Engineer: The target is a lipoprotein from the Mycoplasma mycoides group: MILGYEKTNNPKDGYKLKEIPTNINKVPKYLPGIVTSLEGAFKNNQNEKIDGIEHWDTSKVKNMYQTFFGANKFNTDISKWKTSSVTDMRCMFAYTNSFNKDLSEWNVEKTFLSLGFAKGSSYENNRALWPHFKNNNR

The starting minibinder is: EPSYMHVTSAEADALVEYGADLQDILDNPEIAGKLSPKTVEEIQLLIKISDTQIVLHSAIESGFSESEIRAEKKELRDLVEELEEVRAQ

A model of the two together, with the target as the first chain:
């Protein structure tokens, strides 16, 4: 498939990857360098593995809000994603029931928005595997 | 049901920015340092309410189970009641 993206109305958001159809289990290994938002990109995806995403260069991504929201079976190892520019990971794995990868090495220095990161998921209780968020709040 | 339980997609998009703007207030010491503890607590609750409204909207739109929806609604109601209690002080 060919990845779609769109410019948002908010000048701070840049380009958002268009939501991937929920039945897709394979994407291009290349994330277009213009994409700064993965907001909702894999919302409700039906697959355990989404082939290709582990190779994505996410170094320019700033927004991971709800990226895997409701992706019930999702369990692809994305621990190699570059997260140092990400400011928002709210609800990123909310209502995932299979995700169990070790994200403790993610650089979340700029991630001030993390509420609901794993809300309602089996991952919610695997705190040792979480990124070390500065705001352990919520 | 109360109106805060049923936000539109446009309202949910606006709530994402609203919550982020409120968090920016709390993270700016020049602004937050001038706020009373009551006002800080109100802002914290408004952020939690906004986030819960967004999650509830996404869960309904995605066709989640009745029990999952009911749990989010209970959480939202509890937060709204807590805000009302703080405001009444």
């Amino acid at each position: 498939m060919i990845l779609g993206y769109e410019k948002t109305n908010n000048p701070k958001d840049g380009y958002k990857l268009k939501e991937i159809p929920t039945n897709i289990n394979k994407v291009p290994k290349y994330l277009p360098g213009i994409v700064t938002s993965l907001e909702g990109a894999f919302k409700n995806n039906q697959n355990e593995k989404i082939d290709g995403i582990e190779h994505w260069d996410t170094s320019k991504v700033k927004n991971m809000y709800q990226t895997f929201f409701g992706a019930n079976k999702f369990n692809t190892d994305i621990s190699k994603w570059k997260t140092s520019s990400v400011t928002d990971m709210r609800c990123m794995f909310a209502y995932t029931n299979s995700f169990n990868k070790d994200l403790s090495e993610w650089n979340v220095e700029k991630t001030f928005l993390s509420l609901g990161f794993a809300k309602g998921s089996s991952y919610e209780n695997n705190r040792a595997l979480w990124p070390h968020f500065k705001n352990n709040n919520r | 049901e109360p109106s805060y339980m049923h936000v539109t997609s446009a309202e949910a998009d606006a709530l994402v920015e609203y919550g982020a703007d409120l968090q920016d207030i709390l993270d700016n010491p020049e602004i937050a340092g001038k706020l009373s503890p009551k006002t800080v607590e109100e802002i914290q609750l408004l952020i939690k309410i906004s986030d819960t409204q967004i999650v509830l909207h996404s869960a309904i739109e995605s066709g989640f189970s009745e029990s999952e929806i009911r749990a989010e609604k209970k959480e939202l109601r509890d937060l709204v009641e807590e805000l009302e209690e703080v405001r009444a002080q």

Analyst: All structures and binding effects here are computed predictions, not measurements.

Engineer: Does V55Q improve complementarity with the target?

Analyst: No, predicted binding worsens. On binder helix 3, valine rests against target F69 and K119, while the glutamine variant cannot be placed reliably. A polar amide may suit that largely nonpolar contact poorly. V55 stays.

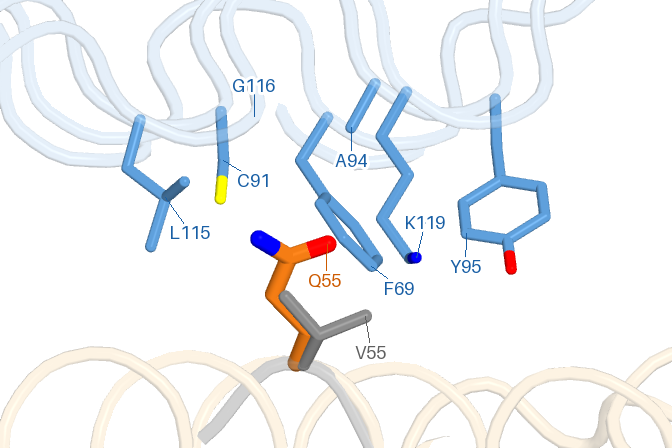
V55Q overlaid on the earlier pose, with the old side chain gray, the new one orange and target residues, including F69 and K119, blue. Each close-up shows one of several predicted models, with close polar atoms joined by dashes; the discussion ignores those that don't recur across predictions.

Engineer: Does V16K, on helix 1, improve binding?

Analyst: Yes, the predicted gain is large. Valine touches only target Y65. Lysine keeps that contact and adds a salt bridge to target E39 and a backbone hydrogen bond with target R90, so both reach and charge probably help. This becomes the working design.

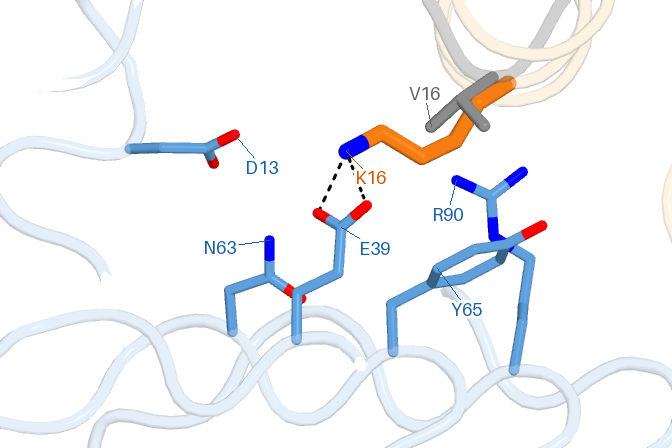
V16K with target E39, Y65 and R90.

Engineer: Which way does binding move with K16N?

Analyst: Sharply downward, in the prediction. Asparagine is short and neutral, so it presumably cannot replace lysine's bridge to target E39, and no dependable binding arrangement emerges. K16 stays.

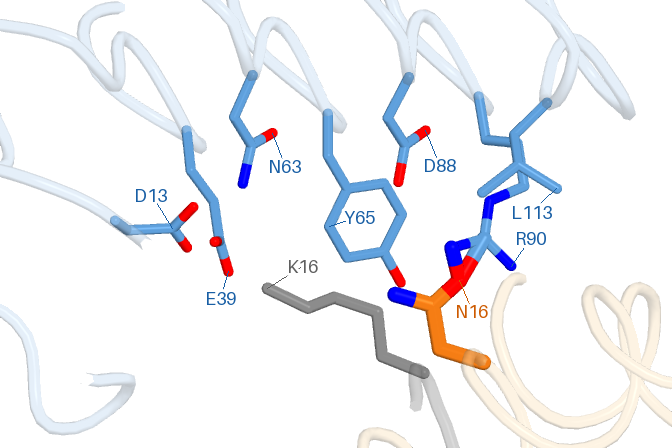
K16N with target E39, Y65 and R90.

Engineer: Is E68I likely to reinforce the interaction?

Analyst: Yes, strong reinforcement is expected. On helix 4, glutamate only grazes target Y95, whereas isoleucine packs against it, plausibly a better match for an aromatic ring. Binder E61 also gains a salt bridge to target K43, and binder F64 reaches target G70. I68 is carried forward.

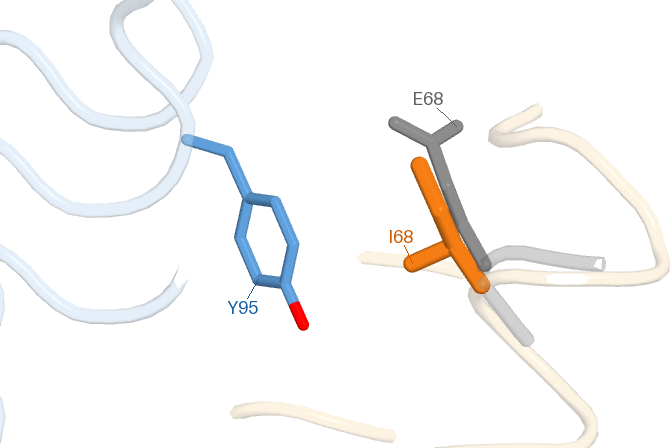
E68I with target Y95.

Engineer: Is the A20I variant tighter or looser than the working design?

Analyst: Much looser, as modelled. Alanine on helix 1 sits against target L113, but isoleucine finds no lasting contact, and binder K16 loses its hydrogen bond with target R90. The extra bulk probably displaces the helix. A20 stays.

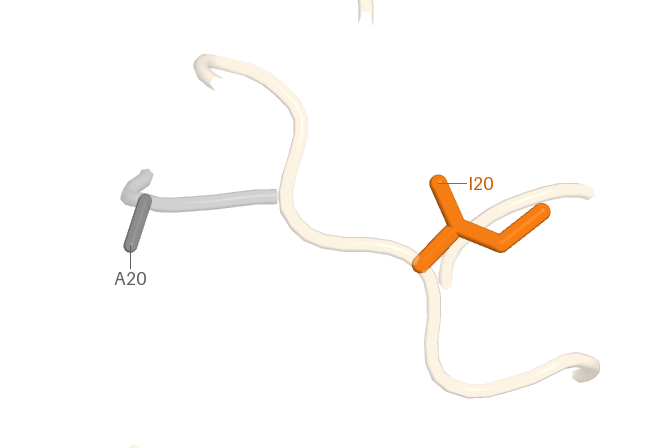
A20I, with the old binder overlaid on the new pose.

Engineer: What is the expected outcome of K48M with A59E?

Analyst: Diminished binding is expected. Both helix 3 positions start with marginal contacts, K48 to target L115 and A59 to target F69. Methionine now meets target R138, and glutamate hydrogen-bonds to target Y95, while binder F64 leaves target G70. These contacts don't explain the decline, and neither edit is kept.

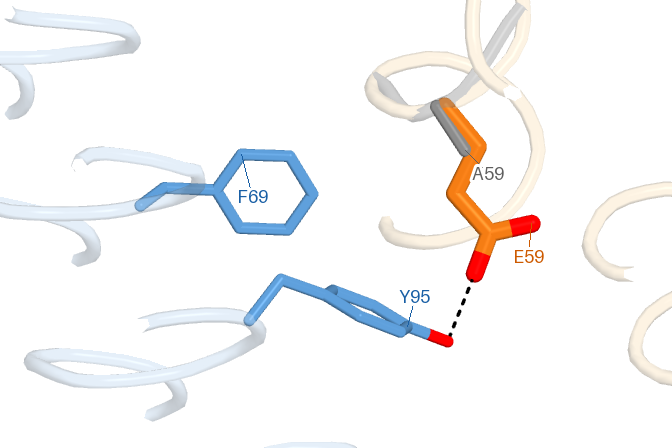
A59E with target F69 and Y95.

Engineer: Do G19E and S58L together improve complementarity?

Analyst: No, computed binding worsens. On helix 1, glutamate turns a faint contact with target R90 into a salt bridge. On helix 3, leucine lies against target K43 and F69 but gives up serine's hydrogen bonds to target K43 and Q66, and binder E61 loses its salt bridge. Those losses may outweigh the gain, though neither edit is isolated. Both are dropped.

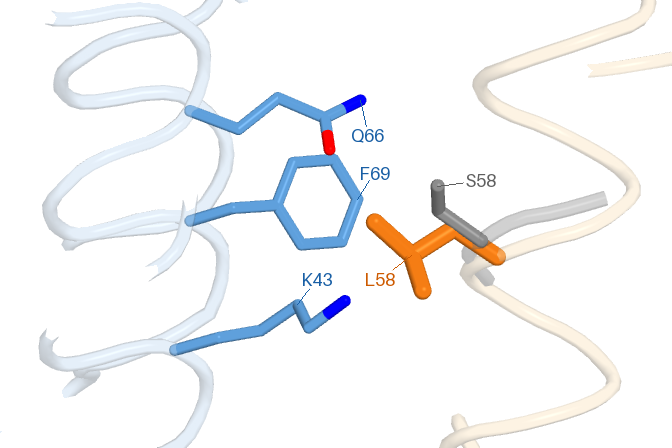
S58L with target K43, Q66 and F69.

Engineer: Does F64I improve binding?

Analyst: No, it makes predicted binding much worse. This loop phenylalanine covers target F69, G70 and Y95. Isoleucine touches only the two aromatics, and binder S58 loses its hydrogen bond to target K43. A broad ring probably fits here better than a branched chain. F64 stays.

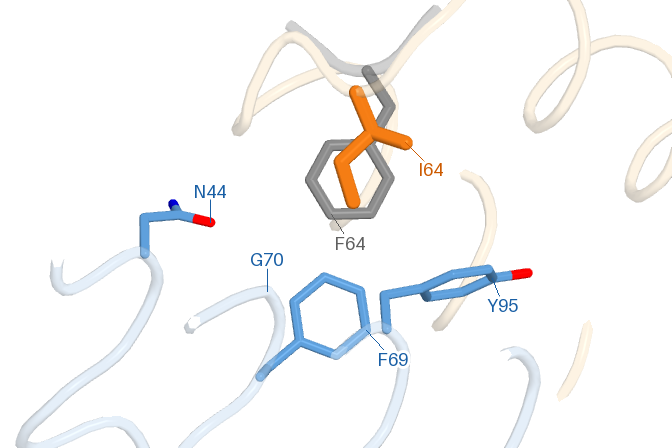
F64I with target F69, G70 and Y95.

Engineer: Which way does binding move with L26A and E72Q?

Analyst: Downward, by prediction. Position 26 on helix 1 has no stable target contact either way. On helix 4, glutamine keeps the hydrogen bond to target Y95 but trades the salt bridge with target K119 for a hydrogen bond. The lost charge could matter, as could leucine's packing within the binder. Neither edit is kept.

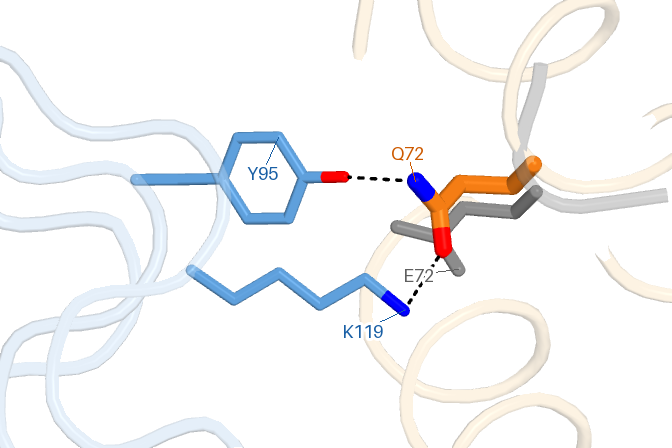
E72Q with target Y95 and K119.

Engineer: Is S58T likely to reinforce the interaction?

Analyst: No, it is expected to stay about the same. Threonine retains a hydroxyl, the hydrogen bond to target Q66 and contact with target F69. That may be enough, although target K43 loses its polar links to binder positions 58 and 61. S58 stays.

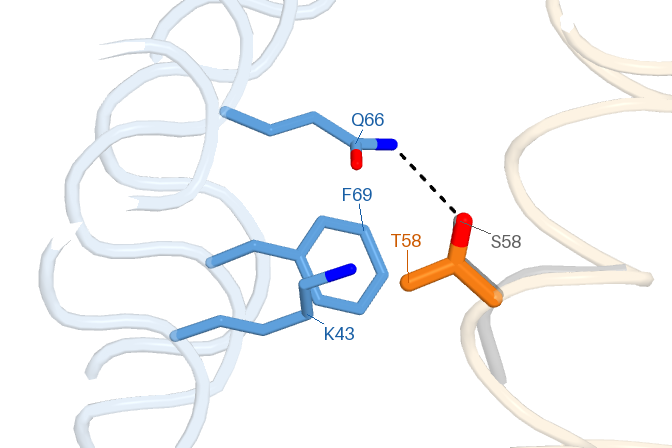
S58T with target K43, Q66 and F69.

Engineer: Is the variant with D27E and K48E tighter or looser?

Analyst: Neither; predicted affinity roughly matches the working design. On helix 1, the longer E27 firms up a glancing contact with target F112. E48 forms a salt bridge to target R138 that lysine cannot make. The contacts leave the lack of benefit unexplained, and the pair is set aside.

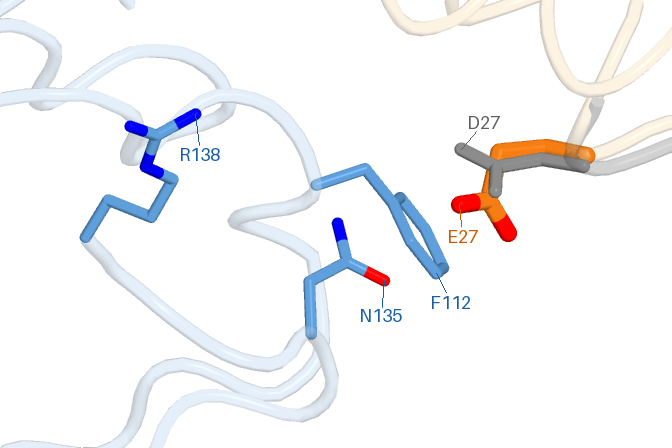
D27E with target F112, N135 and R138.

Engineer: What is expected from K16N now that I68 is present?

Analyst: Greatly diminished binding is predicted again. Lysine engages target E39, Y65 and R90, while the asparagine variant has no trustworthy placement. I68 apparently cannot compensate, so K16 stays.

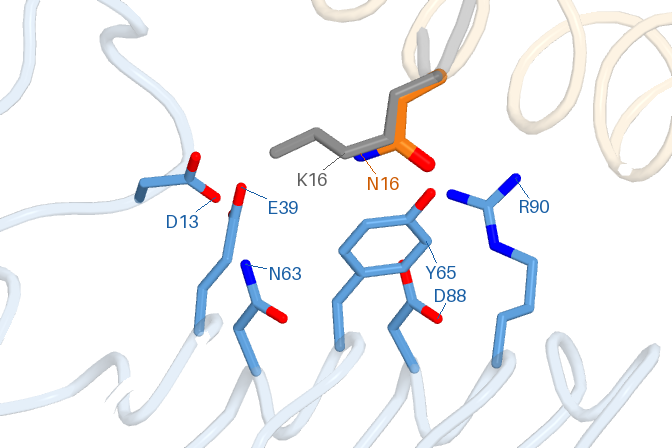
K16N overlaid on the earlier pose, with target E39, Y65 and R90.

Engineer: Do K48E and D51V together improve complementarity?

Analyst: Yes, modelled binding improves. Where K48 only brushes target L115, E48 packs against it and bridges to target R138. Position 51, also on helix 3, touches that leucine before and after, and nonpolar valine plausibly suits it better. Binder D27, I54 and V55 gain contacts with target F112, Y65 and K119, respectively. Neither edit is tested alone, and both join the working design.

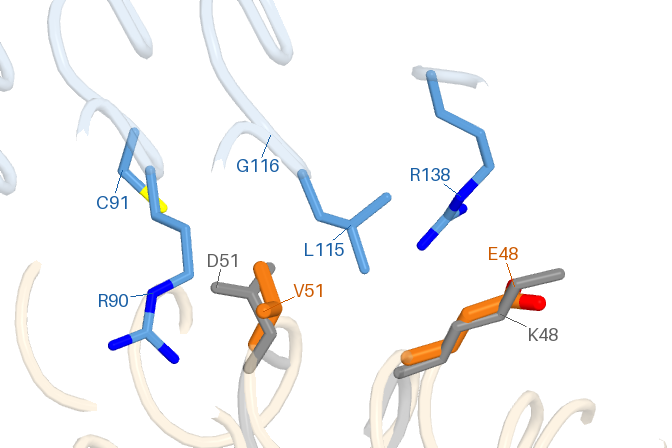
K48E and D51V with target R90, L115 and R138.

Engineer: Does E61R with F64Y improve binding?

Analyst: No, predicted binding is worse. On helix 3, arginine forfeits glutamate's salt bridge to target K43 and finds no steady partner. Tyrosine keeps the packing with target F69 and Y95 and adds a hydrogen bond to target N44. The charge reversal seems the likelier cause, but the pair cannot settle that. Both are dropped.

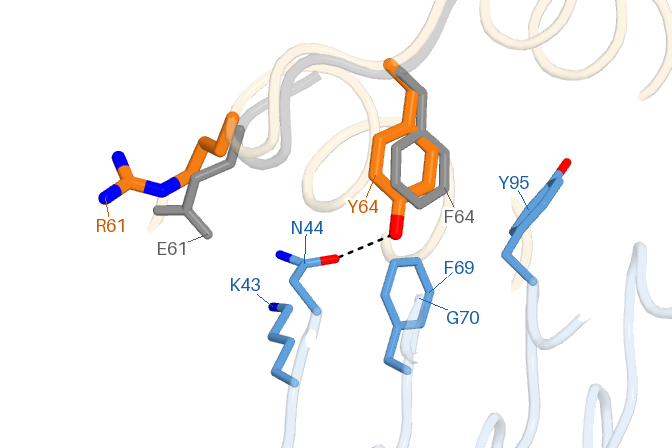
E61R and F64Y with target K43, N44, F69 and Y95.

Engineer: Which way does binding move with E17D?

Analyst: No real shift is predicted. The shorter acid on helix 1 just skims target N10 instead of hydrogen-bonding to it, suggesting that bond contributes little. E17 stays.

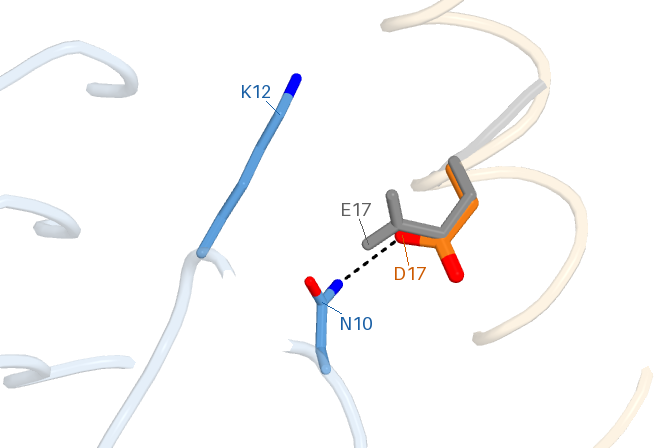
E17D with target N10 and K12.

Engineer: Are K16R and T52V likely to reinforce the interaction?

Analyst: No, computed binding is largely unchanged. Arginine keeps lysine's salt bridges, now to target D13 and E39, and adds one to target D88, perhaps offset by its closeness to the positive target R90. Position 52 on helix 3 swaps a faint contact with target R138 for one with target K119. Neither edit is kept.

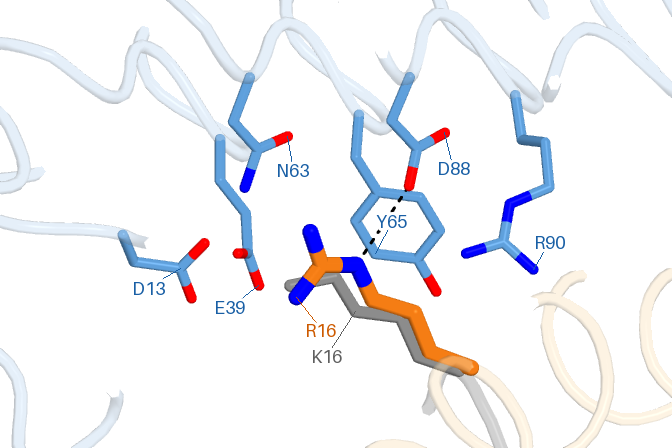
K16R with target D13, E39, D88 and R90.

Engineer: Is the variant with V51H and F64R tighter or looser?

Analyst: Far looser, by prediction, with no reliable bound arrangement. V51 rests on target L115, and F64 on target F69 and Y95. More polar replacements may disrupt either patch, and their effects cannot be separated. Both are dropped.

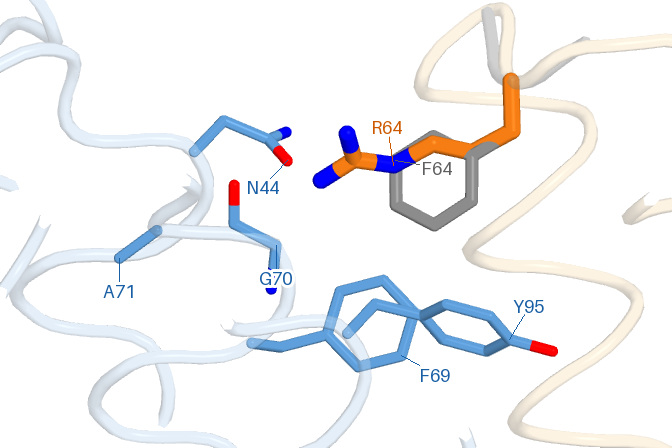
F64R overlaid on the earlier pose, with target F69, G70 and Y95.

Engineer: Which design is best overall?

Analyst: The one carrying V16K, K48E, D51V and E68I, predicted to bind far better than the start and with a confidently modelled interface: EPSYMHVTSAEADALKEYGADLQDILDNPEIAGKLSPKTVEEIQLLIEISVTQIVLHSAIESGFSESIIRAEKKELRDLVEELEEVRAQ

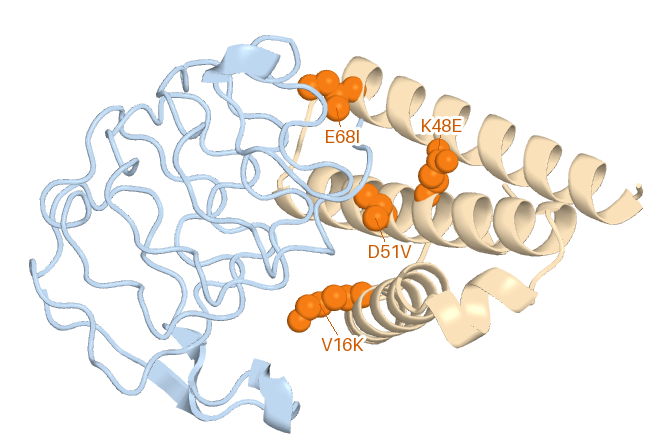
The final complex, with the target pale blue, the binder pale orange and side chains that differ from the start as orange spheres.

Engineer: What does this target want from a binder?

Analyst: The predictions favor a long, positive side chain at binder position 16, reaching target D13 and E39 while lying against Y65. They also favor nonpolar cover for target F69 and Y95, supplied by binder V55, F64 and I68. Binder E48 and V51 are favored as a pair beside target L115 and R138.

Binder position 58 accepts serine or threonine facing target Q66. Acids at binder 61 and 72 appear useful opposite target K43 and K119, though that evidence comes from paired edits. The predictions argue against asparagine at binder 16, bulk at 20 where alanine meets target L113, glutamine at 55 and removal of the aromatic ring at 64.